# Substitutions in an antibody Fv against an AbiEii/AbiGii family protein

The target is a Streptomycetaceae nucleotidyl transferase of the AbiEii/AbiGii toxin family, possibly a single domain of it: MIGTKVRALADRGTVRDLIDVQAASRHRSTADLESLGRRRAQDEFSLEDLRDRLIGADWYEDEDYTAYGLTSRQIEELKAWALEWAEDLGARIHDENA

The starting Fv, with its heavy (HC) and light (LC) variable domains: VH: EVQLVESGGGLVKPGGSLRLSCAASGYTDDRYYLHWVRQAPGKGLEWIGYILEFLDYPHYNEKFKTRFTISVDKAKNSAYLQMNSLRAEDTAVYYCTRSTLRNKFMAYWGQGTLVTVSS VL: DIQMTQSPSSLSASVGDRVTITCRASEDISKRVAWYQQKPGKVPKLLIYDASTLQTGVPSRFSGTGSGTDYTLTISSLQPEDVATYFCQQYRIPPLTFGQGTKLEIK

Folding the sequences together gives this model.
């Protein structure tokens, strides 16, 4: 279930969680992923925590990703995907708090 | 090439507030971490937090998270450290430093700005 | 949080001595450690990163080694200008943390 994977990413932010959500997100908007994660978690899901975990992708080393079989190109794509989501997410966090 | 200049330090009474600035120049990469680090007189170095400039999103050492706020003004190539509810133990030289997405170590340091919290 | 424990806190050595400073992390930091030199009245200066890579312009008498939780900075032949406080720092996982410093003096 995609919502469960988004919740795991927000709660833990491991390399596996990042890989799983990226794979599951192929045809969904980031707003849809956020909504699906919120439905699974309701009162403990935080967009701020999700943004922290997405930025955390940049703090893992290449070796942490190659352990799961990712190539250098796939690592760059995953990190770019995560940071782009974190940037998009910042606007929604701001709008919700306004 | 890369230069960081802190400013805004000074004398402030306990309970007061102060905003420090870090002006950056000479860089050709807009994707970097800007960190704040402090050093009390005669003491070691303590990491306060970073901001990933292009996201305007800070991350804090939990110790400071309730009293300190890191922000950025991309138009001015500047970052800020807002310090509230200051205490005597916050007396320190405050540095801004820079690391890149690829290289998380701190190769570039400003000269520091002194904050003194005293009655 | 990853705690960095540095030893000794201070040491005194003669010019020409081999000096060793150690840093222990509370968990594996996968060589994501930097060493900084801070001369009196100056700002910290990066010496070594990724445990063993010498920063450009740093004299070759400085070297670093280690893995896992245990890391070492070595000065192979102490010079008078090496009087400083030395800090290790881990940058594997925020919060970024520093050792408490080692003050090095000449006898």
């Amino acid at each position: 279930m995609i919502g469960t994977k988004v919740r795991a990413l927000a709660d833990r932010g491991t390399v596996r969680d990042l890989i799983d959500v990226q794979a599951a997100s192929r045809h969904r908007s980031t707003a849809d992923l956020e909504s699906l994660g919120r439905r699974r978690a309701q009162d403990e899901f935080s967009l701020e925590d999700l943004r922290d975990r997405l930025i955390g992708a940049d703090w893992y080393e290449d070796e942490d990703y190659t352990a799961y079989g990712l190539t250098s190109r796939q690592i760059e794509e995953l990190k770019a995907w995560a940071l782009e989501w974190a940037e998009d997410l910042g606007a929604r966090i701001h709008d919700e708090n306004a | 090439e890369v230069q960081l200049v802190e400013s805004g330090g000074g004398l402030v009474k306990p309970g007061g507030s102060l905003r420090l600035s870090c002006a950056a120049s000479g860089y050709t990469d807009d994707r970097y971490y800007l960190h704040w680090v402090r050093q009390a007189p005669g003491k070691g170095l303590e990491w306060i937090g970073y901001i990933l400039e292009f996201l305007d999103y800070p991350h804090y050492n939990e110790k400071f998270k309730t009293r300190f706020t890191i922000s950025v003004d991309k138009a001015k190539n500047s970052a800020y450290l807002q310090m509230n509810s200051l205490r005597a133990e916050d007396t320190a030289v405050y540095y801004c430093t820079r690391s890149t997405l690829r290289n998380k170590f701190m190769a570039y340091w400003g000269q520091g700005t002194l904050v003194t919290v005293s009655s | 949080d990853i705690q960095m424990t540095q030893s000794p806190s201070s040491l005194s050595a003669s010019v020409g001595d081999r000096v060793t400073i150690t840093c222990r992390a509370s968990e594996d930091i996968s060589k994501r450690v930097a060493w900084y030199q801070q001369k009196p009245g100056k700002v910290p200066k990066l010496l070594i990163y990724d445990a063993s890579t010498l920063q450009t312009g740093v004299p070759s008498r400085f070297s670093g080694t280690g893995s896992g939780t245990d890391y070492t900075l070595t000065i192979s032949s102490l010079q008078p200008e090496d009087v400083a406080t030395y800090f290790c720092q881990q940058y594997r996982i925020p919060p970024l943390t520093f050792g408490q410093g080692t003050k090095l003096e000449i006898k």

Numbering runs sequentially along each chain. All structures and binding outcomes here are computed predictions, not measurements.

The target site comprises helical residues R51, D52, I55, D58, W59, L83, A86 and E87, plus E61 in a loop. At the start, HC Y33, Y50 and K104 and LC P94 and L96 surround W59. HC F54, L55, Y57 and L101 cover the neighboring helical surface, while HC K104 and LC R32 pair with target acids.

Each mutant is compared with the parent, the best design so far, and its substitutions carry forward only if it replaces that parent.

## HC Y50->V

Does HC Y50->V make this a better or a worse binder?

Result: A worse binder, by prediction. In the parent, this CDR-H2 tyrosine rests against target W59. The mutant cannot be placed confidently, so its contacts are unknown, but valine is probably too short to replace the aromatic ring.

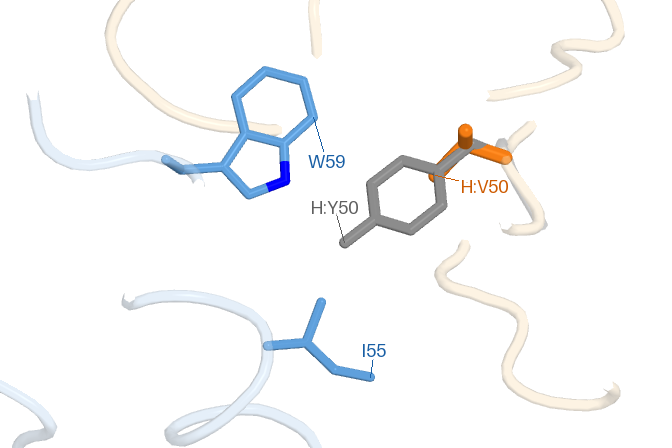
HC Y50->V overlaid on the parent's pose near target I55 and W59, with the old side chain gray, the new one orange and target residues blue. In every panel, a dashed line is a polar contact in that particular model; a bond that most other predictions lack is treated as absent in the text.

## LC R32->E + Y91->M + P94->S + L96->T

What is LC R32->E + Y91->M + P94->S + L96->T likely to do to binding?

Result: Likely diminish it. LC R32 in CDR-L1 forms a salt bridge with target E61, which glutamate would probably repel. In CDR-L3, P94 and L96 lie against target W59 and Y91 grazes it. No reliable pose emerges, and the loss cannot be assigned to one substitution.

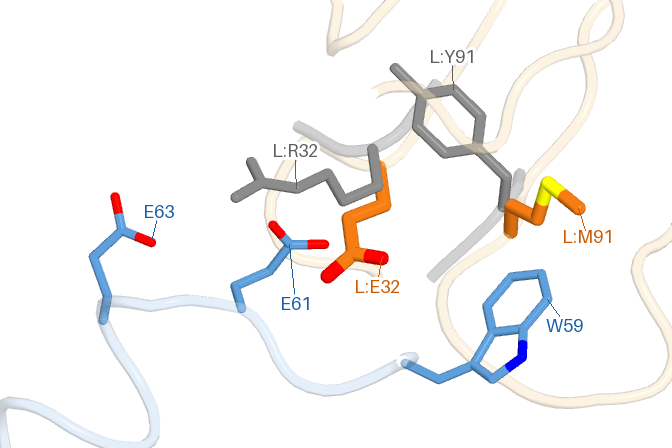
LC R32->E and Y91->M overlaid on the parent's pose, with target W59, E61 and E63.

## HC Y33->F + L101->A + K104->R + LC R32->K

Does HC Y33->F + L101->A + K104->R + LC R32->K improve recognition of the target?

Result: No, predicted recognition worsens greatly. HC Y33 in CDR-H1 hydrogen-bonds to target D58 and W59, and phenylalanine lacks its hydroxyl. Alanine shortens HC L101, which touches target D58 and L83. The other swaps keep their charge but reshape the salt-bridge partners of D58 and E61. With the pose uncertain, any could contribute.

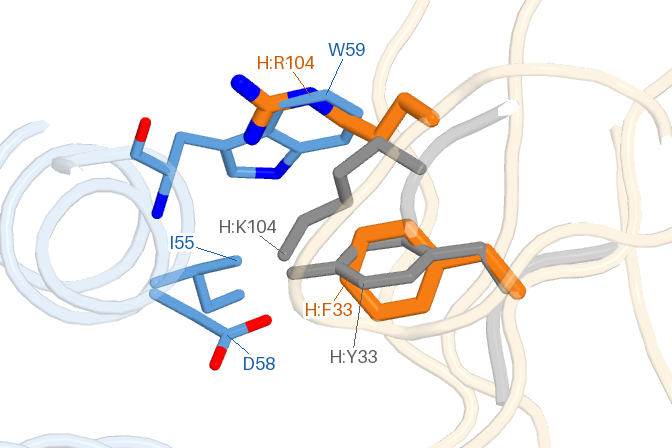
HC K104->R and Y33->F overlaid on the parent's pose, with target I55, D58 and W59.

## HC Y33->I + Y50->F + F54->V + L55->P

Is the interaction likely to be reinforced by HC Y33->I + Y50->F + F54->V + L55->P?

Result: No, likely badly undermined. The parent's tyrosines flank target W59, HC F54 covers target L83 and E87, and HC L55 meets target I55, A86 and E87. The mutant has no dependable pose. Losing rings and hydroxyls while proline constrains CDR-H2 plausibly disturbs both patches.

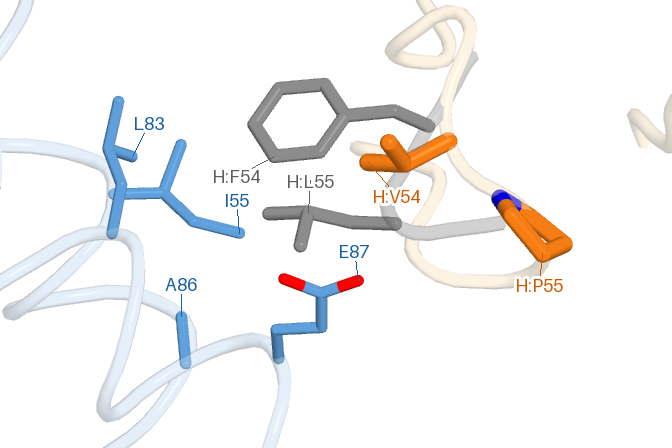
HC L55->P and F54->V overlaid on the parent's pose, with target I55, L83, A86 and E87.

## HC L55->S

Does HC L55->S raise, lower or preserve binding?

Result: It lowers predicted binding. Leucine supplies a nonpolar surface against target I55 and A86. Small, polar serine probably leaves that patch poorly covered, though the mutant's placement is too uncertain to show it.

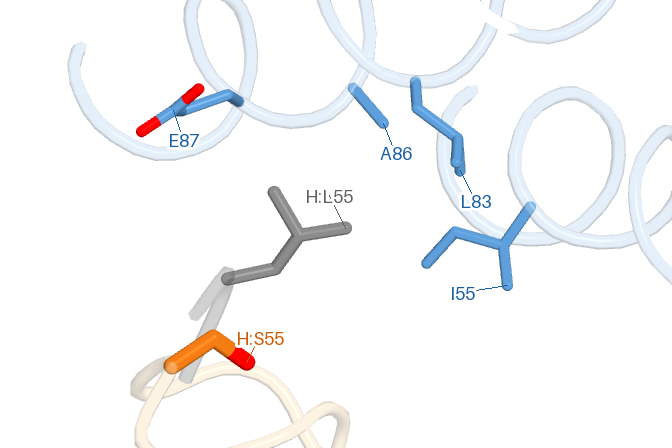
HC L55->S overlaid on the parent's pose, with target I55, L83, A86 and E87.

## HC F54->Y + L101->I + LC P94->I + L96->V

Would HC F54->Y + L101->I + LC P94->I + L96->V give a better or a worse binder?

Result: A far worse one, as modelled. Both HC positions contact target L83 in the parent, and both LC positions contact W59. No trustworthy pose remains. The chemistry changes little, so the added hydroxyl or altered branching may spoil a close fit, but no single cause is isolated.

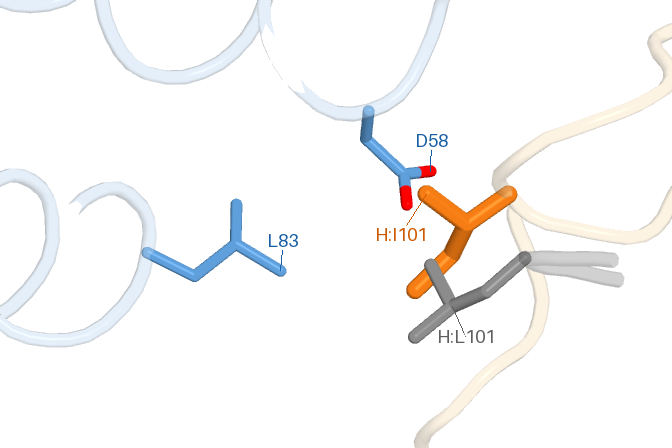
HC L101->I overlaid on the parent's pose, with target D58 and L83.

## LC I93->V

What is LC I93->V likely to do to binding?

Result: Likely nothing. This CDR-L3 isoleucine has no stable target contact, and valine only brushes target W59. Elsewhere, HC R102 comes near the similarly charged target K79. Trimming a peripheral side chain appears tolerated here, and the parent stays.

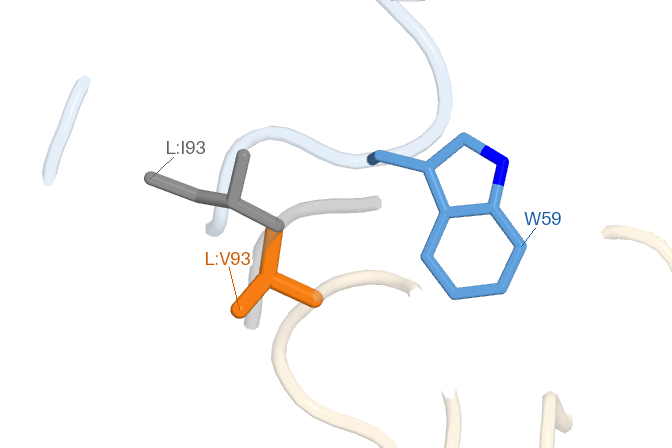
LC I93->V beside target W59.

## HC L55->D

Does HC L55->D confer improved recognition?

Result: No, predicted recognition is far worse, and the pose is unresolved. Aspartate would put a negative charge where leucine meets nonpolar target I55 and A86, close to acidic E87. Both the cost of burying charge and repulsion are plausible explanations.

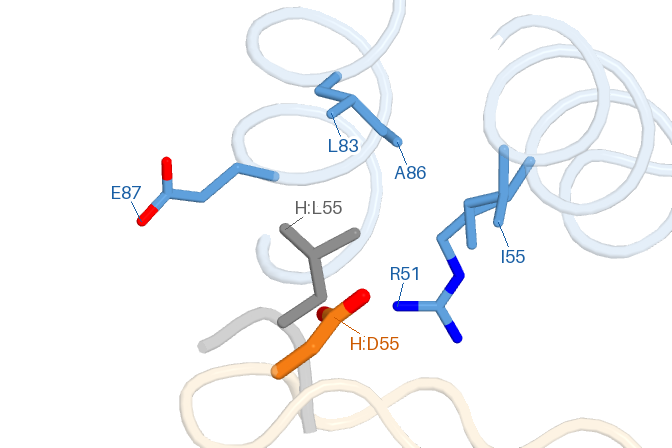
HC L55->D overlaid on the parent's pose, with target R51, I55, L83, A86 and E87.

## LC P95->T

Is LC P95->T likely to reinforce the interaction?

Result: Yes, likely greatly reinforced, and this mutant becomes the parent. Neither proline nor threonine steadily contacts the target from this CDR-L3 position. Elsewhere, HC R102 gains a salt bridge to target E76, and HC K104 loses its packing against D58. Replacing proline may let the loop settle differently, but the contacts do not establish why the gain is so large.

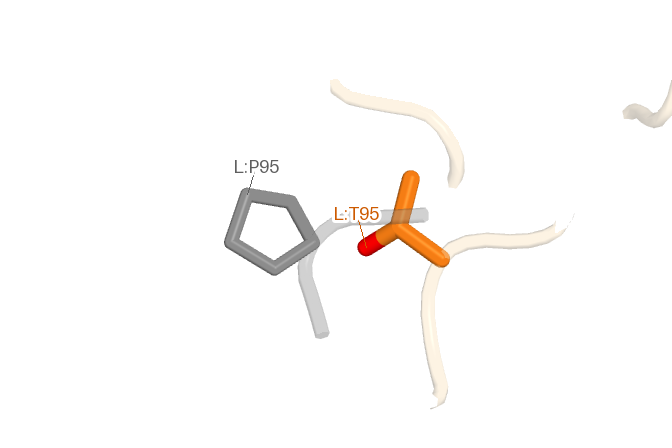
LC P95->T, with no target residue near enough to draw.

## LC I93->V alongside T95

With LC T95 in place, does LC I93->V raise, lower or preserve binding?

Result: It lowers predicted binding. Isoleucine and valine both graze target W59, so the contacts offer no explanation. A substitution that is neutral in one parent can be costly in another.

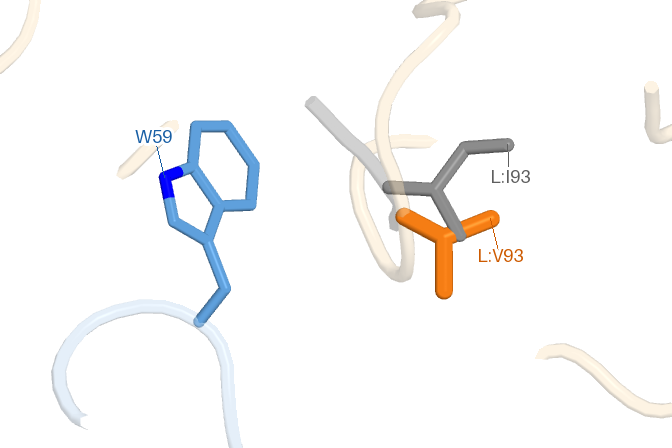
LC I93->V in the T95 parent, beside target W59.

## HC Y33->G

Does HC Y33->G turn the parent into a better or a worse binder?

Result: A much worse binder, by prediction. Tyrosine lays its ring against target W59 and hydrogen-bonds to D58 and W59. Glycine has no side chain for either job, and the mutant cannot be positioned reliably. Added loop flexibility may contribute too.

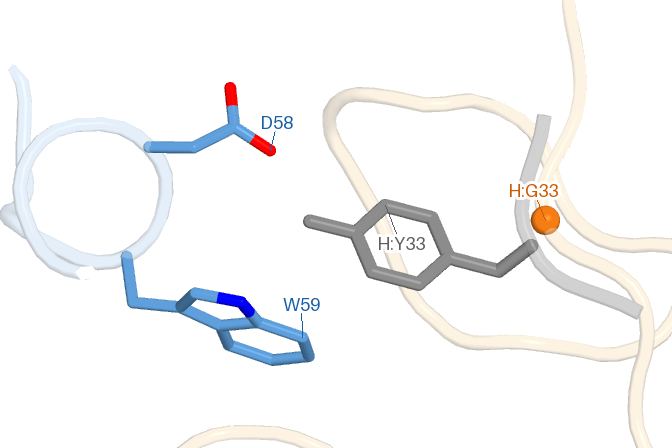
HC Y33->G overlaid on the parent's pose, with target D58 and W59.

## HC E53->K + R102->K + LC I93->V + L96->S

What is HC E53->K + R102->K + LC I93->V + L96->S likely to do to binding?

Result: Likely enhance it, and all four substitutions join LC T95 in the new parent. HC K102 loses arginine's salt bridge with target E76, LC S96 loses leucine's contact with W59, and LC V93 still only skims W59. HC position 53 makes no lasting contact before or after.

These contacts do not explain the gain. Replacing glutamate with lysine might suit the acidic site from a distance, but no substitution can be credited alone. The two lost contacts are evidently dispensable in this combination.

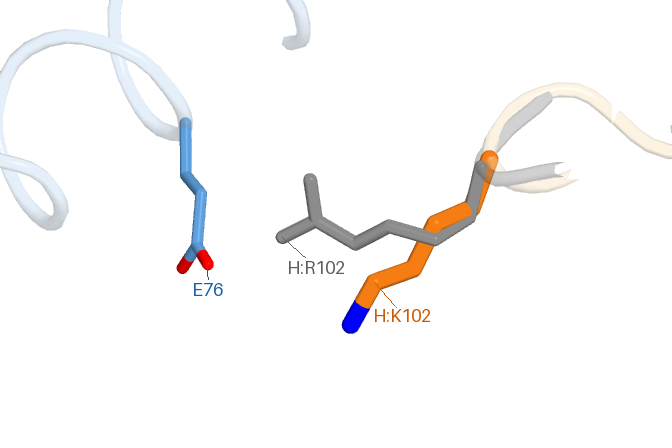
HC R102->K beside target E76.

## HC L55->T

Does HC L55->T improve recognition of the target?

Result: No, predicted recognition falls sharply. Threonine retains the contacts with target I55, A86 and E87, and the backbone hydrogen bond to R51 seen in this parent. HC L52, Y57 and L101 even gain contacts with target I55, R51 and D58, respectively. The contacts therefore miss the cause; perhaps a shorter, polar side chain touches the same neighbors while fitting them less well.

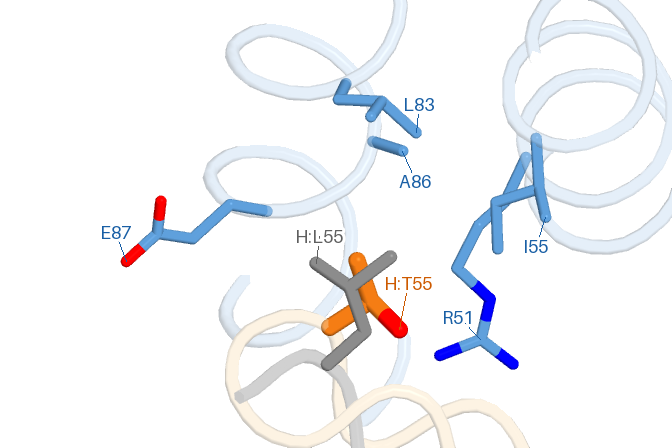
HC L55->T with target R51, I55, L83, A86 and E87.

## HC R31->K + L55->W + K104->H + LC Y91->W

Is the interaction likely to be reinforced by HC R31->K + L55->W + K104->H + LC Y91->W?

Result: No, likely severely weakened, with no convincing pose. HC R31 and LC Y91 only lightly touch target E87 and W59, respectively. Tryptophan may crowd the space HC L55 occupies, and mostly neutral histidine is a poor replacement for HC K104 in its salt bridge with target D58. Their separate effects are unknown.

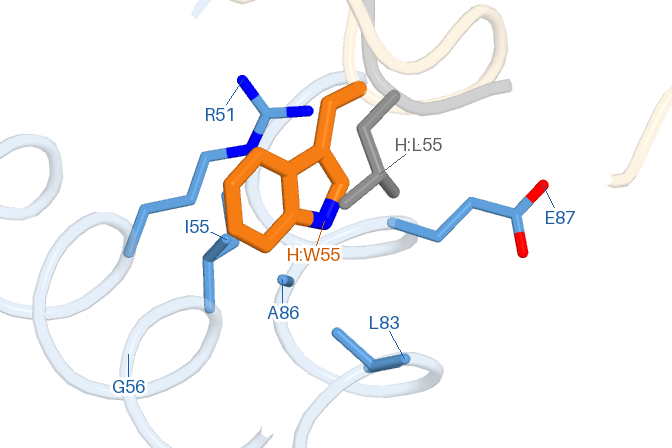
HC L55->W overlaid on the parent's pose, with target R51, I55, G56, L83, A86 and E87.

## HC L55->Y

Does HC L55->Y raise, lower or preserve binding?

Result: It lowers predicted binding greatly, leaving the pose in doubt. A tyrosine ring may not fit among target I55, A86 and E87. Since serine, aspartate and threonine also lose, this position seems to favor both leucine's size and its nonpolar character.

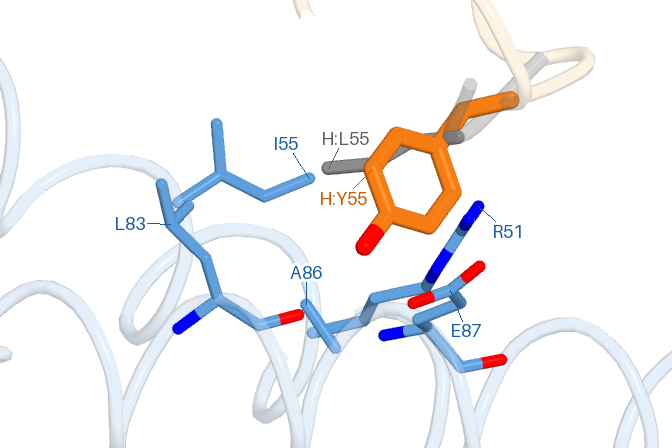
HC L55->Y overlaid on the parent's pose, with target R51, I55, L83, A86 and E87.

## HC Y33->I + Y50->W + LC Y91->K + R92->K

Does HC Y33->I + Y50->W + LC Y91->K + R92->K make a better or a worse binder?

Result: A far worse binder is predicted. Three tyrosines near target W59 are replaced, one by a charged residue. Lysine also replaces LC R92 in CDR-L3, which in this parent forms a salt bridge with target E61. Disruption around W59 is plausible, but the uncertain pose and combined changes prevent a firm assignment.

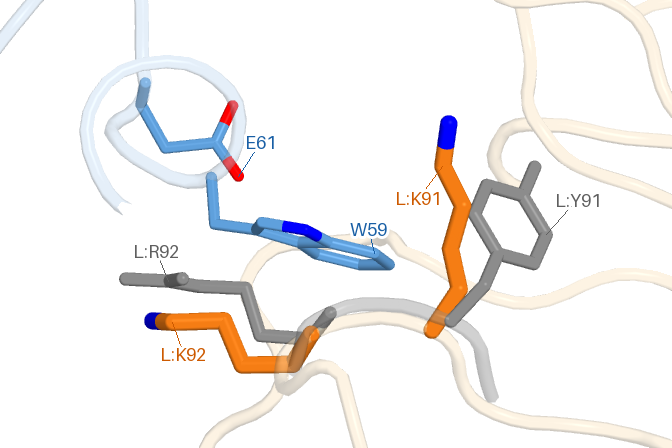
LC R92->K and Y91->K overlaid on the parent's pose, with target W59 and E61.

## HC Y57->V

What is HC Y57->V likely to do to binding?

Result: Likely diminish it greatly. This CDR-H2 tyrosine hydrogen-bonds to target D52 and lies against D52 and I55. Valine touches R51 and I55 but loses D52, and the backbone hydrogen bond from HC L55 to target R51 disappears. HC L101 gains contact with target D58, and LC R92 a salt bridge with D64, but these apparently cannot compensate.

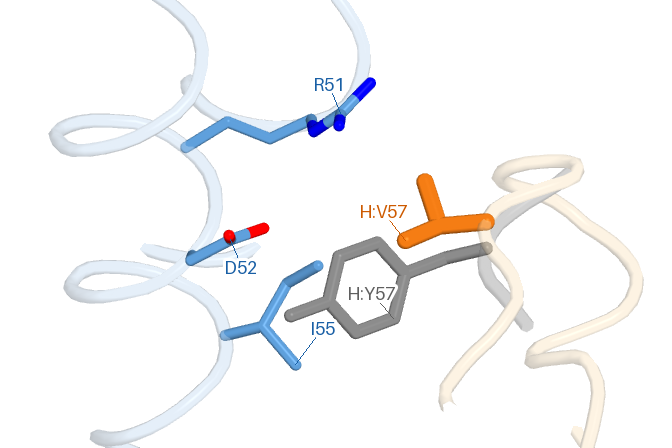
HC Y57->V with target R51, D52 and I55.

## What this target wants from a binder

The best design carries HC E53->K + R102->K + LC I93->V + P95->T + L96->S. Its predicted binding is far better than the starting design's, with a moderately confident interface.

Its sequence: VH: EVQLVESGGGLVKPGGSLRLSCAASGYTDDRYYLHWVRQAPGKGLEWIGYILKFLDYPHYNEKFKTRFTISVDKAKNSAYLQMNSLRAEDTAVYYCTRSTLKNKFMAYWGQGTLVTVSS VL: DIQMTQSPSSLSASVGDRVTITCRASEDISKRVAWYQQKPGKVPKLLIYDASTLQTGVPSRFSGTGSGTDYTLTISSLQPEDVATYFCQQYRVPTSTFGQGTKLEIK

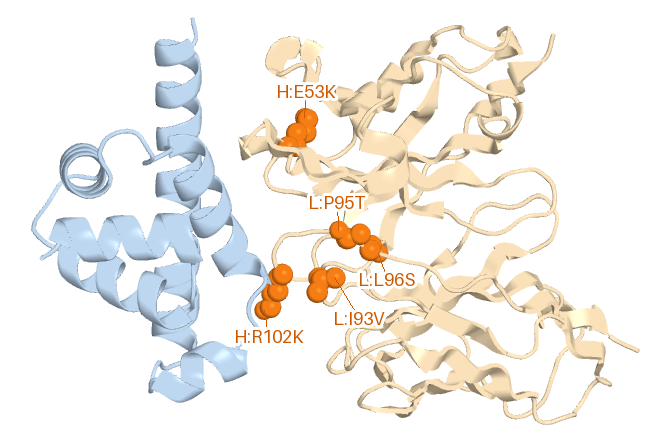
The whole final complex, with the target pale blue, the binder pale orange and side chains that differ from the start as orange spheres.

The predictions favor aromatic rings around target W59: tyrosine at HC 50, and tyrosine at HC 33, where it also hydrogen-bonds to D58 and W59. On the helical surface, they favor leucine at HC 55 against target I55, A86 and E87, and tyrosine at HC 57 to reach D52. Single substitutions support all four choices.

The modelled interface also keeps nonpolar HC F54 and L101 against target L83, and LC P94 against W59. Positive side chains meet the acids, HC K104 at target D58 and LC R32 and R92 at E61. These positions change only in combinations, so their individual importance is less certain.

The predictions argue against shrinking the contacting tyrosines, placing polar, charged or bulky aromatic residues at HC 55, or replacing several central contacts together. They favor preserving that core while varying its surroundings, most clearly with threonine at LC 95, which makes no steady contact with the target itself.